The target was a CENP-V/GFA domain-containing protein from Penicillium, and the sequence used may represent just one of its domains.

Target sequence: MPAGSCFCKNVRVEYDGEPIVTALCHCIDCRKLTGGLYSYNFLVNTADLRITGNPKAVPKSADSGNSIKNYFCPDCGTPLYGHKLTSSGEPDEATVLRAGILDDVDVIQQQIPGVELYTARRICWVKPFEEAIQSEGMLPAR

Its binding site combined nonpolar strand residues, including I20, V21, L43, V115 and I133, with charged loop residues such as E18, D92 and E93. It also took in the helical Q109 and Q110 and the target's tail, L139 to R142. The binder was a nanobody, with three binding loops, CDR1 to CDR3, on a supporting framework.

Starting nanobody: QVQLQESGGGLVQAGGSLRLSCAASGSVSSNNFMGWYRQAPGKQREFVAISVSRYAIYAGSVKGRFTISRDNAKNTVYLQMNSLEPEDTAVYYCNVRKGRDRYWGQGTQVTVSA

This is the structural model for those sequences.
């Protein structure tokens, strides 16, 4: 069961199984939320995710009108995960986990990026990951 | 191990439709990518569409015309191709991605005549 924590270890995350999607995301929000040039995310089923500790939620309204919550450690500020909210205010079935907080490097190395999102916003000197599907936007639902 | 069998290719006039199928044998889950690439003569293999869980991703050139669907109980992925153009002429390959492992079918020919 893959596991990780914030920098100070006060908040822990665990998830069962494999991620639905592994994604590099070049959107502006990912840069602001993480402080990096892009984020590396594991999309997991929310039901498979277990959180220990008291992460702080930071709400945001998306351009689509959806409500989003991003969760951080309130003590050390580490960005941990985020999800959309349904119209009834419940967490979406999928949660975006920041892959860099996972403790086992082999999990990260074996789960290479399947897709890159918002590729039009990729910083021009950052090379595409050739094995990843390139998408100009987010993952559309079927 | 995963083995893939494509079917449904053929000759069709421009504006027509075809439906490709790809049945996978072996262990494939809804969290594995299943989809389609294509290769026209003299060109590199290019991405067409891929399905994972409830999500689908399409190449820009086929978005709106092609629809990918998946039957997880049968381990089968489908590509409905509408409004076909001569530029869609290619060998279409089924692909499954399990982590770092890539599995390919033998391909099915699609030819779109003017």
């Amino acid at each position: 069961m893959p596991a990780g924590s914030c920098f100070c270890k006060n908040v822990r995350v665990e998830y069962d199984g494999e991620p639905i999607v592994t994604a590099l995301c070049h959107c502006i929000d990912c840069r602001k939320l993480t402080g990096g040039l892009y984020s590396y995310n594991f999309l997991v089923n929310t039901a498979d995710l277990r959180i220990t500790g008291n992460p702080k939620a930071v709400p945001k309204s998306a351009d689509s009108g959806n409500s989003i919550k991003n969760y951080f450690c309130p003590d050390c500020g580490t960005p941990l995960y985020g999800h959309k909210l349904t119209s009834s205010g419940e967490p979406d079935e999928a949660t975006v986990l920041r892959a860099g907080i996972l403790d086992d490097v082999d999990v990260i190395q074996q789960q290479i990026p399947g897709v890159e999102l918002y590729t039009a916003r990729r910083i021009c000197w950052v090379k595409p990951f050739e094995e990843a599907i390139q998408s100009e936007g987010m993952l559309p639902a079927r | 191990q995963v083995q893939l069998q494509e079917s449904g290719g053929g000759l069709v006039q421009a504006g027509g439709s075809l439906r490709l199928s790809c049945a996978a044998s072996g262990s494939v889950s809804s969290n594995n990518f299943m989809g389609w690439y294509r290769q026209a003569p003299g060109k590199q293999r290019e991405f067409v569409a891929i399905s994972v869980s409830r999500y689908a991703i399409y190449a820009g050139s086929v978005k709106g015309r092609f629809t990918i669907s998946r039957d997880n109980a049968k381990n089968t992925v489908y590509l409905q191709m509408n409004s076909l153009e001569p530029e869609d002429t290619a060998v279409y390959y089924c692909n499954v991605r399990k982590g770092r492992d890539r599995y390919w079918g033998q391909g099915t020919q699609v030819t779109v005549s003017a």

Numbering runs sequentially along each chain, without an antibody scheme, and residues belong to the nanobody unless marked as the target's. All structures and changes in binding came from computation, with nothing measured. Each candidate was built from and compared with the template, the best design up to that point.

The first candidate combined N31R in CDR1 with R54D in CDR2, and predicted binding was weaker. N31 had only grazed target E18, P19 and I20, whereas R54 had formed salt bridges with target D92 and E93 and a main-chain hydrogen bond with target R142. The candidate could not be placed reliably, so its contacts were unknown. Aspartate facing an acidic loop would probably be repelled, although the two replacements were not separated.

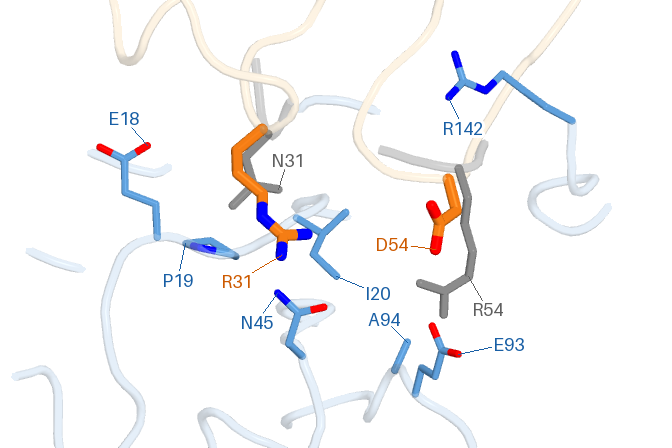
R54D and N31R are laid onto the template's pose near target E18, I20, E93 and R142, with old side chains gray, new ones orange and target residues blue. Here and below, any dashes link polar atoms that lie close in one sampled model; a bond that most other predictions lack is treated as absent in the text.

With Y55I in CDR2 and R100L and R102Q in CDR3, the modelled interface deteriorated. Y55 had rested against target I20, L43 and L139. R100 had contacted target I112 and hydrogen-bonded to the backbone of target Q109, while R102 hardly reached target E131. No dependable pose emerged, but isoleucine lacks the ring's breadth and a leucine side chain cannot donate a hydrogen bond, so either loss could have mattered.

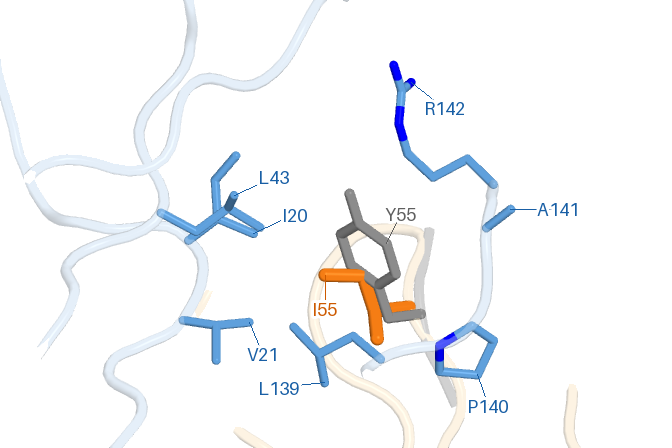
Y55I is shown among target I20, V21, L43 and L139.

Next came N31W, R97L and R100Y, which weakened predicted binding. The two CDR3 arginines had hydrogen-bonded to the target backbone, R97 at target E131 and R100 at target Q109. Losing those bonds or crowding the lightly engaged position 31 might have been responsible, but the candidate's placement was too uncertain to tell.

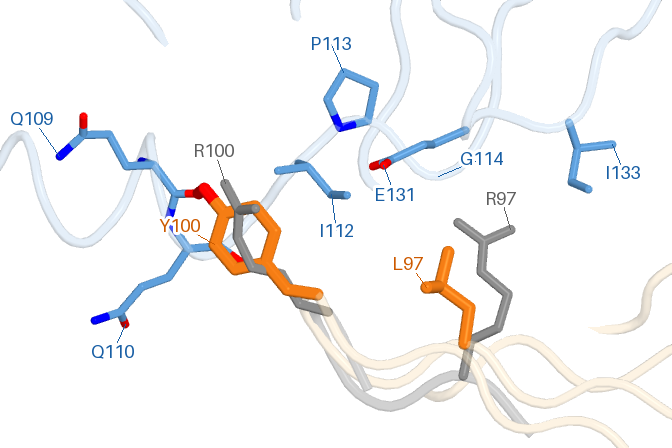
R100Y and R97L appear with target Q109, I112, E131 and I133.

A candidate carrying S51Q, S53N and R97I was predicted to bind more weakly. Both CDR2 serines had hydrogen-bonded to target R142, and their longer amide replacements may have fitted poorly beside the tail. Isoleucine also could not reproduce the bond from R97 to target E131. Without a trustworthy pose, these remained possibilities.

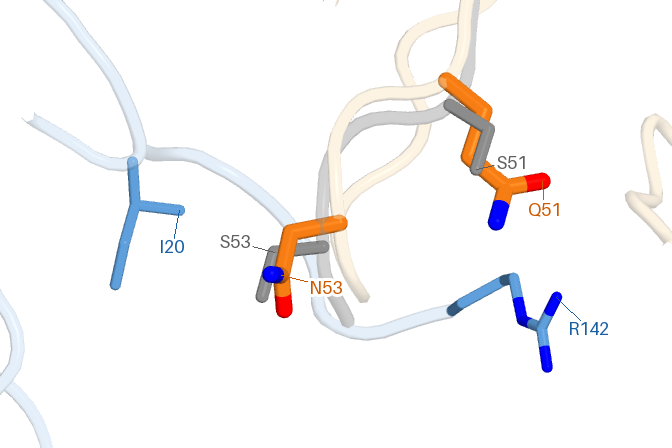
S53N and S51Q are drawn beside target I20 and R142.

The single replacement Y55M made the modelled interface deteriorate. The binding position became uncertain, and here the effect belonged to one residue. Methionine is nonpolar but flexible, which suggested that the patch formed by target I20, L43 and L139 needed something more specific, perhaps tyrosine's flat ring or its hydroxyl.

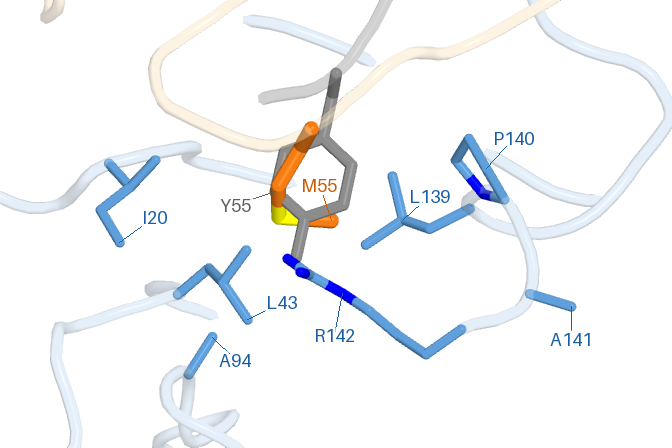
Y55M is shown with target I20, L43, A94 and L139.

Predicted binding was weaker after V52I, R54I and R102N. V52 in CDR2 had lain against target I20 and V21, and R102 had been peripheral. No reliable new contacts were available, but the clearest chemical loss was the positive charge that R54 had offered target D92 and E93.

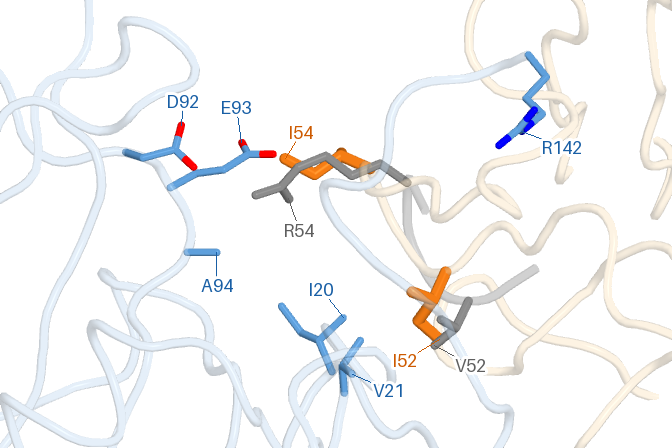
R54I and V52I appear near target I20, V21, D92 and E93.

When F33V, R54E and A56W were made together, the modelled interface deteriorated. F33 in CDR1 had touched target V115, and A56 in CDR2 had sat against target R142 while its backbone bonded to that of target P140. This candidate also lacked a credible pose. Glutamate could have repelled the acidic loop, valine could have left a gap, and tryptophan could have crowded the tail.

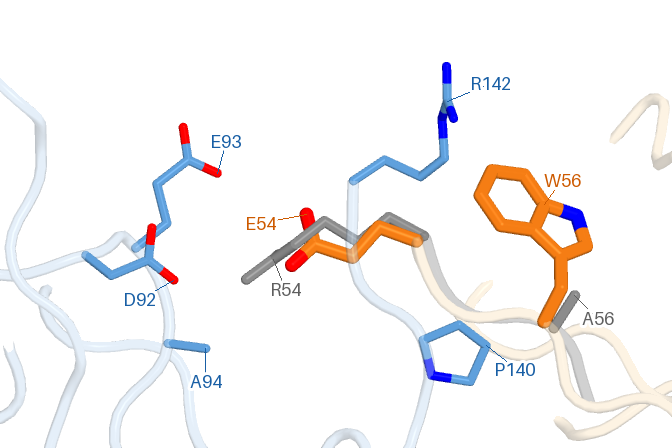
R54E and A56W are drawn with target D92, E93, P140 and R142.

The combination S53W, R97N and G99K gave stronger predicted binding and became the template. W53 kept the backbone hydrogen bond to target R142 and spread across target I20, L43, E93 and A94, a largely nonpolar surface suited to a broad indole ring. K99 formed a salt bridge with target E18, where glycine had made no lasting contact. Meanwhile, N97 gave up the bond to target E131, and I57 lost touch with target V115. Either the tryptophan or the lysine could have outweighed those losses.

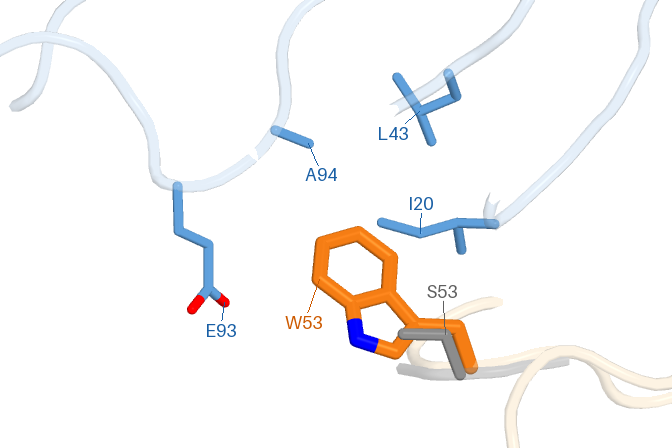
S53W is shown with target I20, L43, E93 and A94.

With I50P, V52P and R102N, predicted binding was far weaker. In the template, I50 had met target I133 and V52 had met target V21, while R102 only brushed the surface. The candidate could not be positioned with confidence. Proline restricts the backbone and removes its amide hydrogen, so two of them may have distorted CDR2.

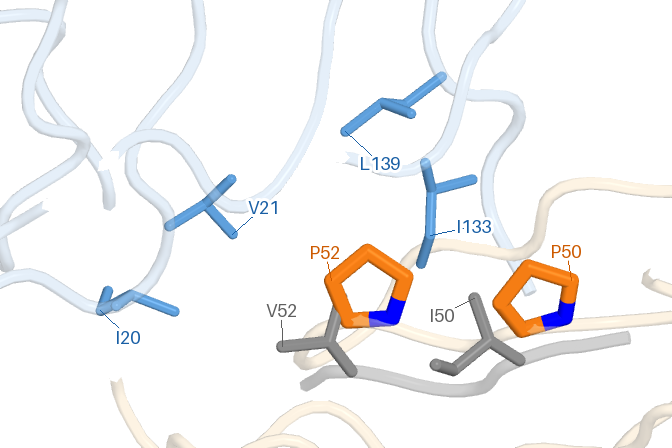
V52P and I50P appear beside target I20, V21, I133 and L139.

The single replacement I57E in CDR2 improved the modelled interface and was carried forward. Isoleucine had leaned on target I133 and L139. Glutamate instead hydrogen-bonded to target S135 and lay against target P140, and Y55 gained contact with target V21. This position apparently suited a side chain with both a short carbon stem for packing and a polar tip for the serine hydroxyl.

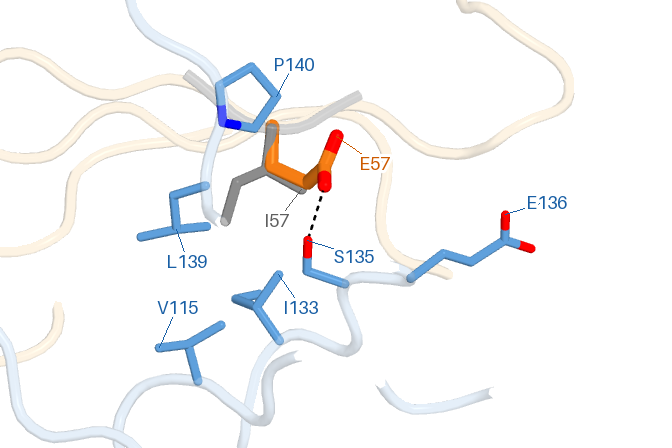
I57E is drawn among target I133, S135, L139 and P140.

Pairing F33M with Y55S made the modelled interface deteriorate sharply. M33 preserved the contact that F33 by then made with target G114. S55 still touched target L139 and gained a hydrogen bond to the backbone of target P140, but no longer reached target V21 or L43. E57 also lost its contact with target P140. The new bond and some added packing by V52 and R54 seemingly could not make up for the missing aromatic rings.

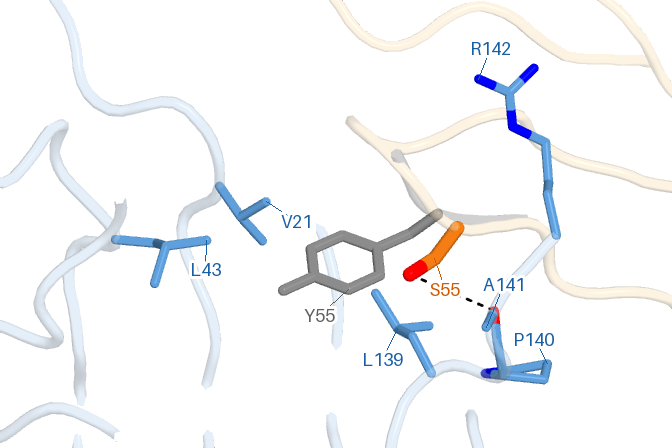
Y55S is shown near target V21, L43, L139 and P140.

A candidate with N31S, W53H and Y55F had much weaker predicted binding. S31 and F55 kept the partners of the residues they replaced. H53, however, retained only target I20, losing target L43, E93 and A94 and the bond to target R142. The smaller ring at position 53 was therefore the likeliest cause, though Y55F may have contributed.

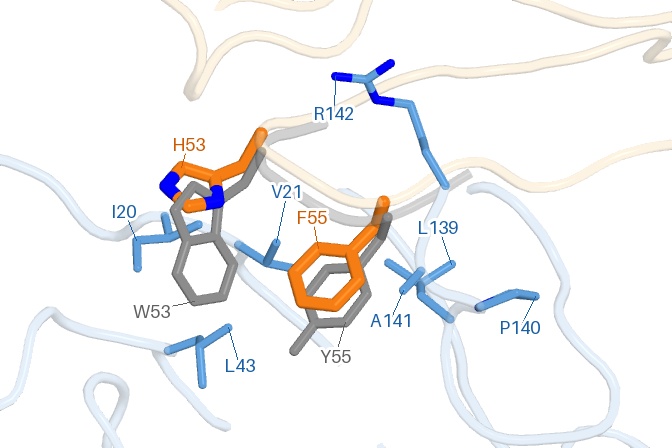
Y55F and W53H appear with target I20, V21, L43, L139 and R142.

Y55F was then combined with R100F, and predicted binding was weaker. F55 still met target V21, L43 and L139, and F100 met target Q110 and I112 as arginine had, so these contacts did not explain the result. R54 did come close to target K84, a potentially repulsive pairing. The tyrosine hydroxyl or the charge at position 100 may also have mattered.

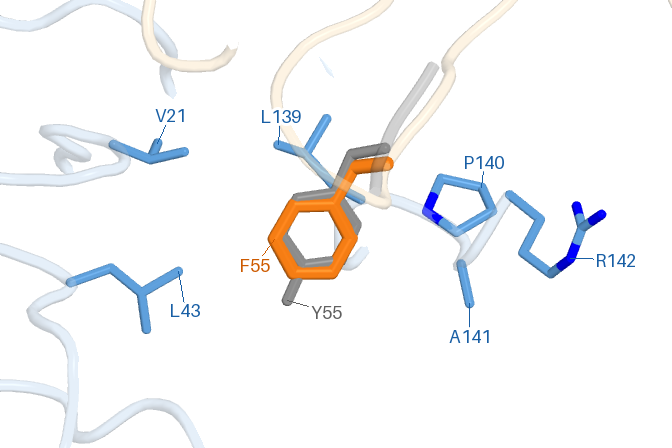
Y55F is drawn beside target V21, L43 and L139.

After N31I and S51R, the modelled interface deteriorated greatly. I31 lost the contact N31 had made with target I20. S51 had only skimmed target R142, whereas R51 pressed against it, bringing positive charges together. Repulsion and bulk may have displaced CDR2, since W53 lost its bond to target R142, Y55 its contact with target V21, and E57 its bond to target S135. R54 again approached target K84.

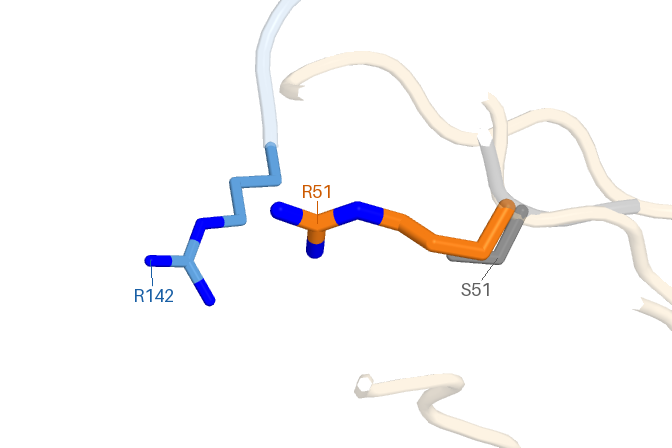
S51R is shown next to target R142.

N31S with K99G left predicted binding about the same, and the template was retained. S31 still touched target I20. G99 gave up the salt bridge with target E18 and most of the contact with target Q110 and Q111, while F33 picked up target V21. Unless the other changes compensated, the lysine contributed little, as is common for salt bridges exposed to water. That pointed indirectly to W53 as the main source of the earlier gain.

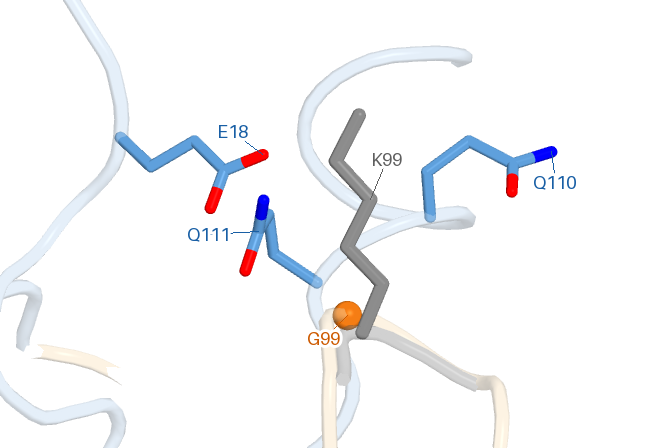
K99G appears with target E18, Q110 and Q111.

With I50T and V52I in CDR2, the modelled interface improved, and both replacements were kept. T50 still contacted target I133 and I52 still contacted target V21, but F33 gained target V115 and I133. The smaller threonine may have made room for that ring, while isoleucine may have filled its own space better. Neither was tested alone, although the result suggested that V52I had not been the main problem when it accompanied R54I.

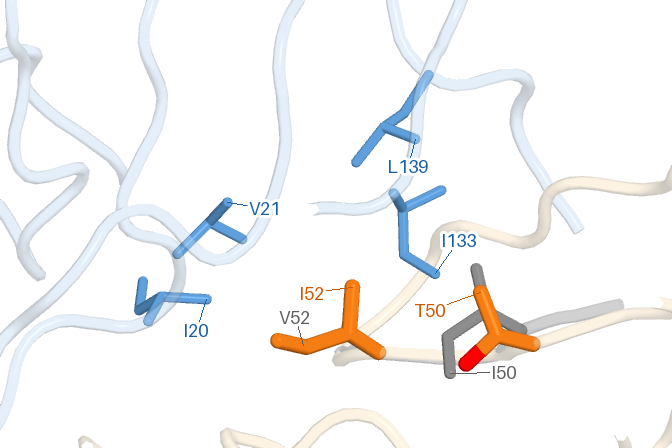
V52I and I50T are drawn near target I20, V21, I133 and L139.

That candidate was the best overall, carrying I50T, V52I, S53W, I57E, R97N and G99K. Its predicted binding was far stronger than that of the starting nanobody, and its interface was modelled with confidence.

Final nanobody: QVQLQESGGGLVQAGGSLRLSCAASGSVSSNNFMGWYRQAPGKQREFVATSIWRYAEYAGSVKGRFTISRDNAKNTVYLQMNSLEPEDTAVYYCNVNKKRDRYWGQGTQVTVSA

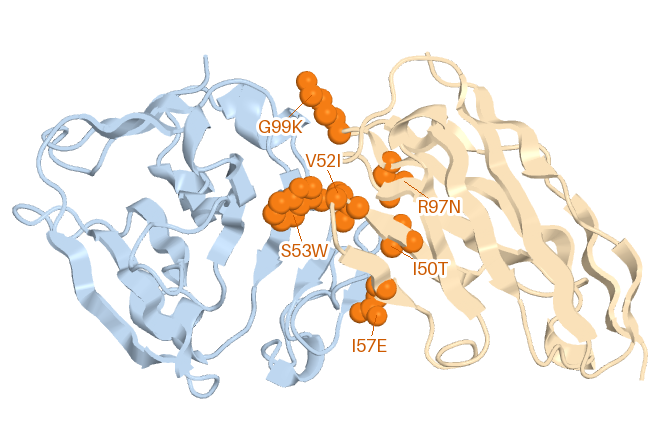
The whole final complex is shown with the target pale blue, the nanobody pale orange and side chains that differ from the start as orange spheres.

The predictions favored an interface carried by CDR2. At its center were tryptophan at 53, covering target I20, L43 and A94, and tyrosine at 55, against target V21 and L139. Arginine at 54 complemented target D92 and E93, and backbone hydrogen bonds from W53, R54 and the small A56 held the target's tail. Glutamate at 57 supplied a polar partner for target S135. Threonine at 50 and isoleucine at 52 were favored as a pair, with F33 and the framework residue F47 completing the packing around target I133. In CDR3, R100 lay along target Q109, Q110 and I112, while K99 appeared dispensable.

The predictions disfavored candidates that shrank W53, replaced Y55 even with a similar residue, removed the positive charge at 54, put arginine at 51 beside target R142, or introduced prolines into CDR2. Most of those replacements were made in groups, so the firmest single-position preferences were tyrosine over methionine at 55 and glutamate over isoleucine at 57.